Researcher: The target is a DOD-type homing endonuclease domain-containing protein from the unclassified Parcubacteria group.

Target sequence: MRKYVDETFFDTWSPHMAYVLGFLMADGYVNINVRGSHYLGFTSTDKEIIGKIRSILQSEHRIGVRTRKGKYQHRKKAYTLQIGSKHMVMVLTSMYGVIPNKSLRIEFPTYIPRQHLKHLVRGYFDGDGGVVYVEYKRKNRNNTIGRAFHSRFTSGSRVFLKELHKQLQAAKIVTGGSLQVKPGGGFELAFAAYDSIALFEFMYKNVSYRYYLERKRNAFYNIIQLWN

Starting minibinder: MSLLQKFANGNTDFNLSYDLEDTEDGMLKVDFYLSNGDDEASITGIMLDDDDVDDMDEEEILAYAKFQVRPHLREALEKEEEEEQ

Modeller: The structures are computed rather than measured, so every effect on binding is a prediction.

Researcher: What happens with D38P, I46A, M47S and E60I in the binder?

Modeller: They are predicted to be harmless but bring no gain, so the starting sequence remains the working design. Alanine at strand position 46 only grazes target V134, where isoleucine packs, and M47 has little contact to lose. A backbone hydrogen bond to target K139 and a salt bridge to target K71 disappear. New packing of binder A63 and Y64 against target P183 may compensate.

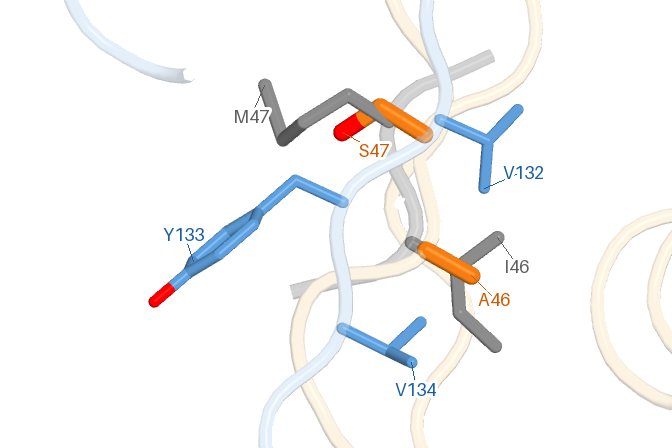
I46A and M47S beside target V132, Y133 and V134, with old side chains gray, new ones orange and target residues blue. Throughout, dashed lines are the polar contacts of just the one model drawn; a bond that most other predictions lack is treated as absent in the text.

Researcher: And I46V, D57S, Q68R and A76I?

Modeller: That mutant underperforms in silico. Q68, on the binder's second helix, hydrogen-bonds to target R152 and E188. Arginine forms a salt bridge with that glutamate but brings positive charge close to the target arginine, a plausible cost. Binder V46 still rests against target V134, and I76 adds target A148.

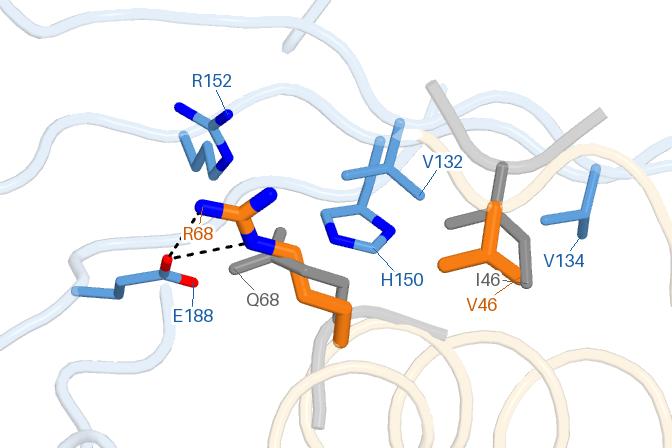
Q68R and I46V with target V134, H150, R152 and E188.

Researcher: What about F67N, Q68T, L77V and E80I?

Modeller: They are predicted to be very harmful, and the binder shifts. All sit on the second helix. F67 covers target Q180 through P183 and E188, whereas asparagine keeps only P183. T68 loses glutamine's hydrogen bonds, V77 leaves target Y136, and uncharged I80 cannot pair with target R138 and R141. Any of these losses could contribute.

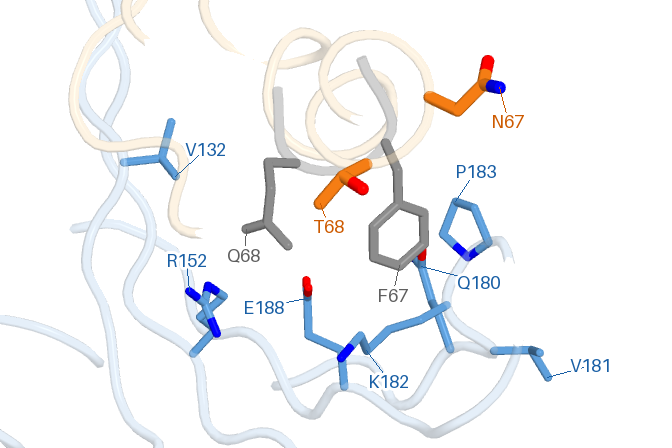
F67N and Q68T near target R152, Q180 through P183, and E188.

Researcher: How do L4N, Q68E, V69I and E84R fare?

Modeller: The combination underperforms in silico. Binder E68 pairs with target R152 but lies near target E188, mirroring arginine's charge conflict. Farther along the helix, E84R turns a salt bridge with target R141 into a likely repulsion. Binder N4, on the first helix, loses target R138, while I69 stays against target V134.

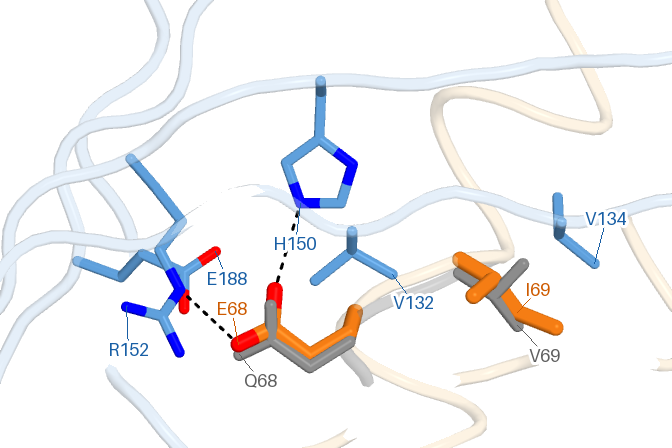
Q68E and V69I beside target V134, H150, R152 and E188.

Researcher: What do L20D, I43P, I46L and Y64L do?

Modeller: The predicted harm is large. I43 lies against target V134, on the binder strand that pairs with the target's backbone. Proline loses that contact and generally suits strands poorly. Binder D20 nearly leaves target Y72, and L64 gives up tyrosine's packing with target K182 and hydrogen bond to E188. Binder L46 gains target V132 without rescuing the mutant.

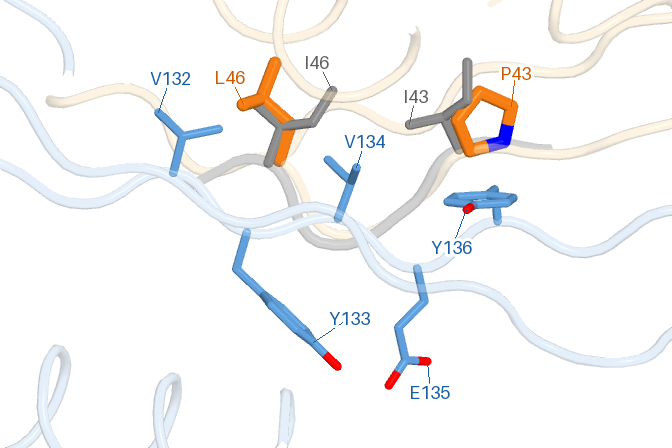
I46L and I43P along target V132 through Y136.

Researcher: Suppose the replacements are A76R and E80R.

Modeller: The pair underperforms badly in silico. Binder E80 forms salt bridges with target R138 and R141, and arginine trades these for a like charge beside the former. Binder R76 gains a hydrogen bond to target Y136, but packing by binder A41 and I43 disappears. The charge reversal is the likelier cause, though it is not isolated.

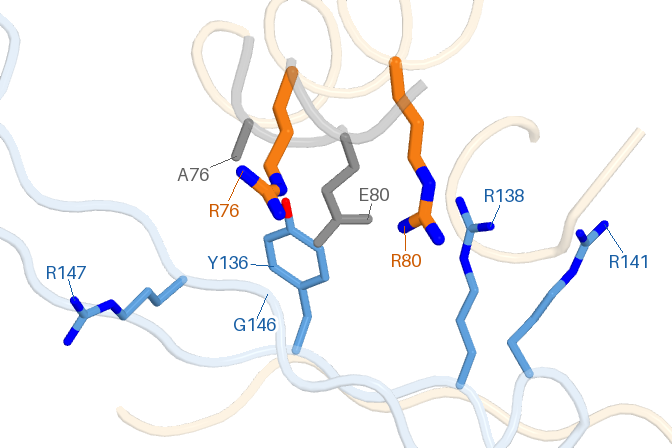
E80R and A76R with target Y136, R138, R141 and R147.

Researcher: And L28A, I46F, F67L and Q68K?

Modeller: These are predicted to be harmful. Binder K68 pairs with target E188 but approaches the target's positive R152 and K182. Leucine at 67 retains only target P183, suggesting that hydrophobicity alone cannot replace a broad ring. On the binder strands, A28 loses target Y72 and F46 adds target V132.

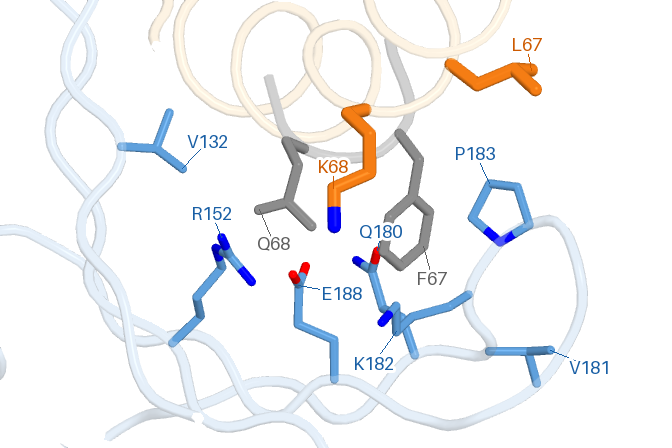
Q68K and F67L near target R152, K182, P183 and E188.

Researcher: What about E24D, F67W, H72Y and A76R?

Modeller: This mutant outperforms the starting sequence in silico and becomes the working design. Where binder A76 meets only target Y136, arginine also reaches target A148 and W227 and hydrogen-bonds to the R147 backbone. Binder Y72 keeps target H150 and adds A192. Binder W67 covers target K182, P183 and E188, giving up Q180 and V181. Loop position 24 has no lasting contact either way, so the helix replacements probably supply the gain, though their shares are unknown.

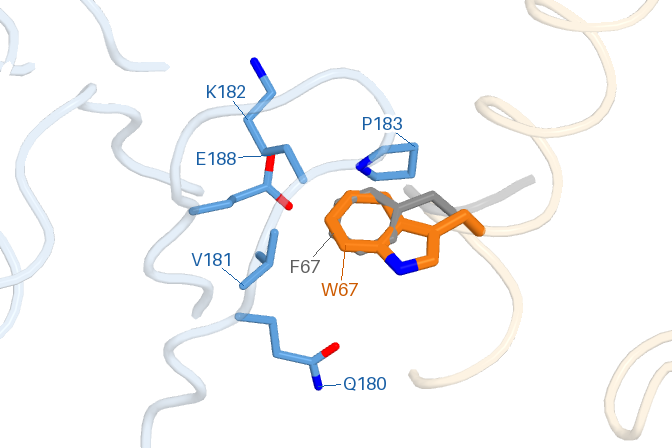
F67W beside target Q180 through P183 and E188.

Researcher: From there, how do E40R, D51S, D54N and E60D fare?

Modeller: They underperform in silico. Binder loop residues D51 and D54 both form salt bridges with target R68. Their neutral replacements lose these, along with D51's hydrogen bond to target T45, which probably explains the decline. Backbone hydrogen bonds from binder positions 40 and 54 survive, and E60 is already marginal in this working design.

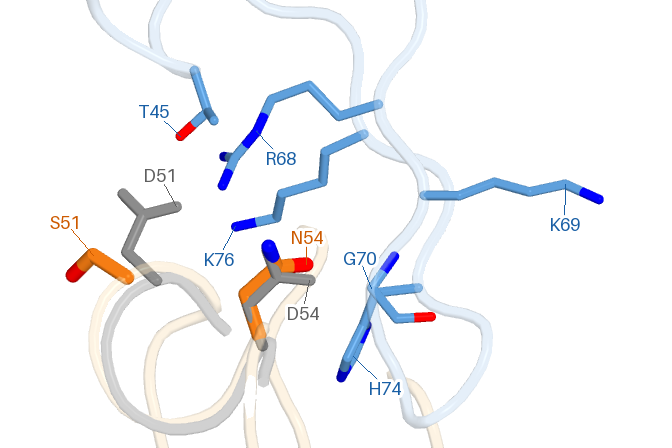
D54N and D51S with target T45, R68, H74 and K76.

Researcher: What follows from M47W and W67K?

Modeller: They are predicted to be strongly harmful. Lysine at 67 keeps target P183 but loses the ring's packing against target K182 and E188, and binder D52 loses its salt bridges to target R152 and K182. Tryptophan at strand position 47 finds no stable partner. Losing the ring at 67 seems the main cost.

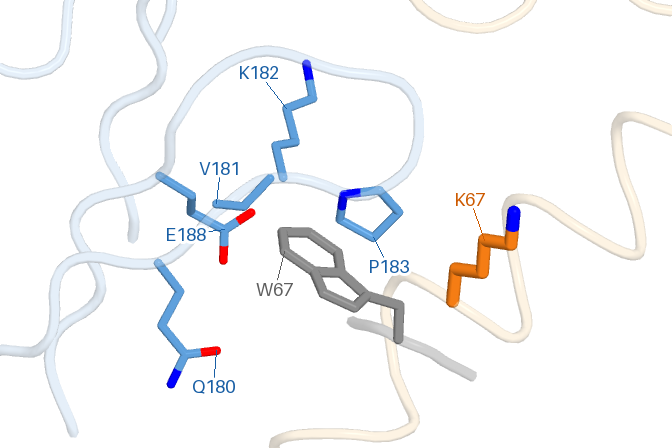
W67K near target K182, P183 and E188.

Researcher: And W67F, Y72F, R76I and K79A?

Modeller: This set underperforms the working design in silico. Binder F67 regains target Q180 and V181, and F72 trades target A192 for V132, V134 and A148, so those contacts do not readily explain it. Binder I76 keeps only target Y136, losing arginine's reach and hydrogen bond, which may matter more. Binder position 79 has no persistent contact.

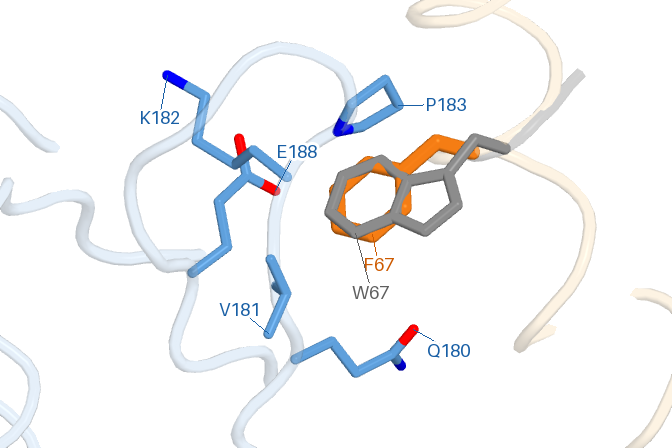
W67F with target Q180 through P183 and E188.

Researcher: What do D50F and D52E do?

Modeller: They are predicted to be helpful, and both loop replacements join the working design. Binder F50 stays against target K76 but loses aspartate's contact with target H74. Binder E52 keeps the salt bridge to target R152 and drops that to K182. Elsewhere, binder E80 regains its pairing with target R141. The local contacts do not explain the improvement.

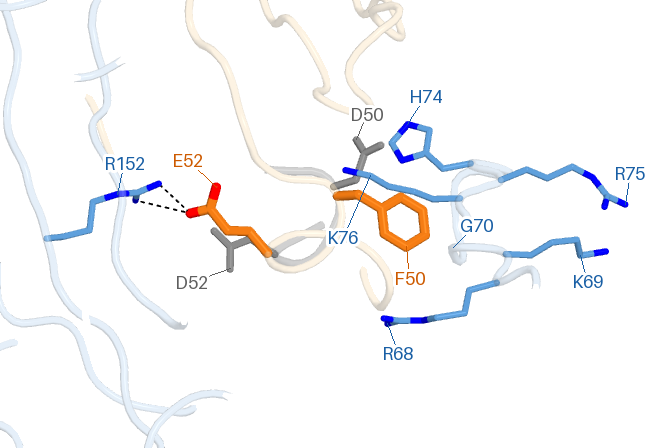
D50F and D52E beside target H74, K76 and R152.

Researcher: How about G26P, M56S, L77Y and E84D?

Modeller: In silico, the mutant underperforms by a wide margin. Proline on the binder's second strand gains packing against target T45 and R215, while binder D51 loses its salt bridge to target R68. Binder D84 keeps target R141, and positions 56 and 77 have little contact to lose. Rigid proline may strain a backbone suited to glycine, but the cause is uncertain.

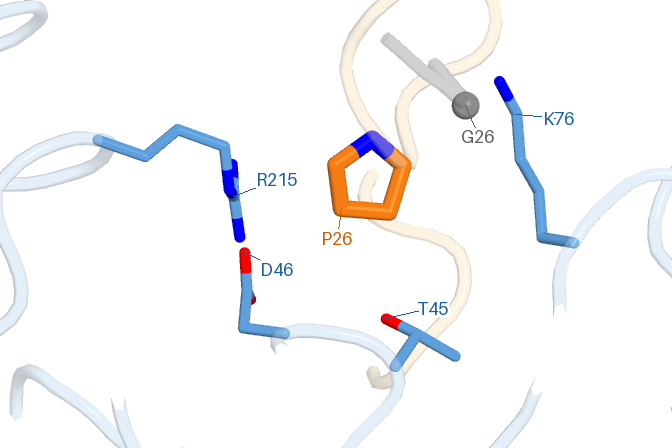
G26P near target T45, D46, K76 and R215.

Researcher: What happens with F50L and R76A?

Modeller: The pair is predicted to be harmful. Leucine preserves the loop's packing against target K76, but alanine loses target A148, W227 and the R147 backbone, again suggesting that arginine's length matters. Binder Q68 also loses hydrogen bonds to target H150 and E188.

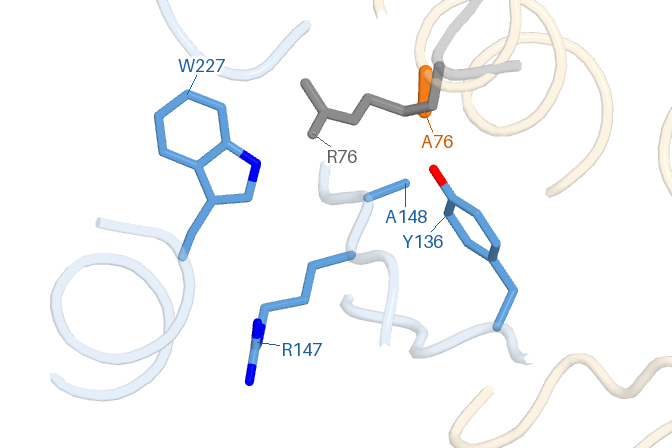
R76A with target Y136, R147, A148 and W227.

Researcher: And G45W with E80Y?

Modeller: That mutant underperforms severely in silico, and the binder repositions. Tryptophan at loop position 45 lies against target Y133 and E135, where glycine makes almost no contact. Binder Y80, however, loses glutamate's links to target Y136, R138 and R141, and binder L4 leaves the same patch. The added packing apparently cannot compensate.

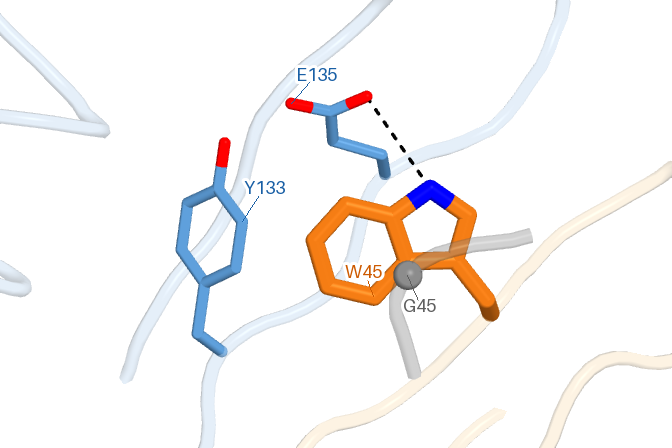
G45W beside target Y133 and E135, with the old binder laid onto the new pose.

Researcher: What about G45S, F50Y, Q68S and E80R?

Modeller: Together they are predicted to be very harmful. Serine at 68 seems too short for glutamine's hydrogen bonds to target H150, R152 and E188. Binder R80 loses the salt bridges to the target arginines, and Y50 leaves target K76. Binder S45 gains a backbone hydrogen bond with target E135, but those to target K139 disappear.

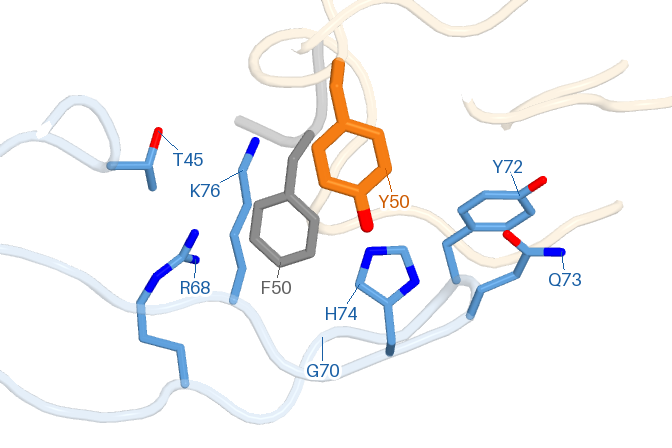
F50Y near target Y72, Q73, H74 and K76.

Researcher: Which design comes out best overall?

Modeller: The one carrying E24D, D50F, D52E, F67W, H72Y and A76R. It outperforms the start in silico, and its interface is predicted with confidence.

Final sequence: MSLLQKFANGNTDFNLSYDLEDTDDGMLKVDFYLSNGDDEASITGIMLDFDEVDDMDEEEILAYAKWQVRPYLRERLEKEEEEEQ

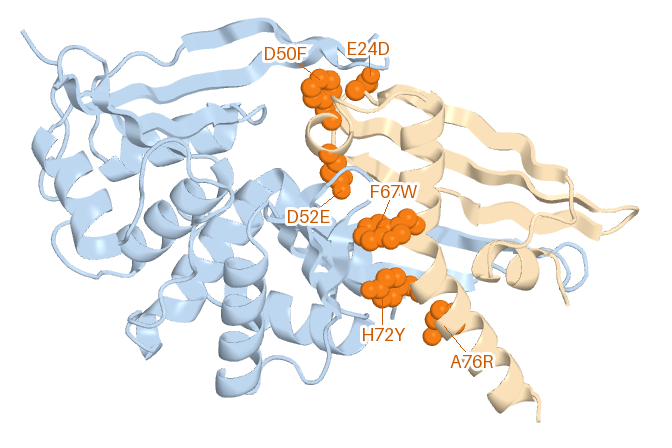
The final complex, with the target pale blue, the binder pale orange and side chains that differ from the start as orange spheres.

Researcher: What does this target want from a binder?

Modeller: Because the replacements come in groups, preferences at single positions are inferences. The predictions favor a binder strand at 40 to 44 paired with the backbone of target E135 to K139, with binder I43 against target V134. On the second helix they favor an aromatic ring at 67 over target K182 and P183, neutral glutamine at 68 between target R152 and E188, tyrosine at 72 against target H150, and arginine at 76 reaching target R147 and W227.

They also favor acidic binder residues facing the target's arginines: 51 and 54 at R68, 52 at R152, 80 at R138 and R141, and 84 at R141. They argue against charged or shortened side chains at binder position 68, losing the ring at 67, proline at strand positions 26 and 43, and especially replacing glutamate at 80.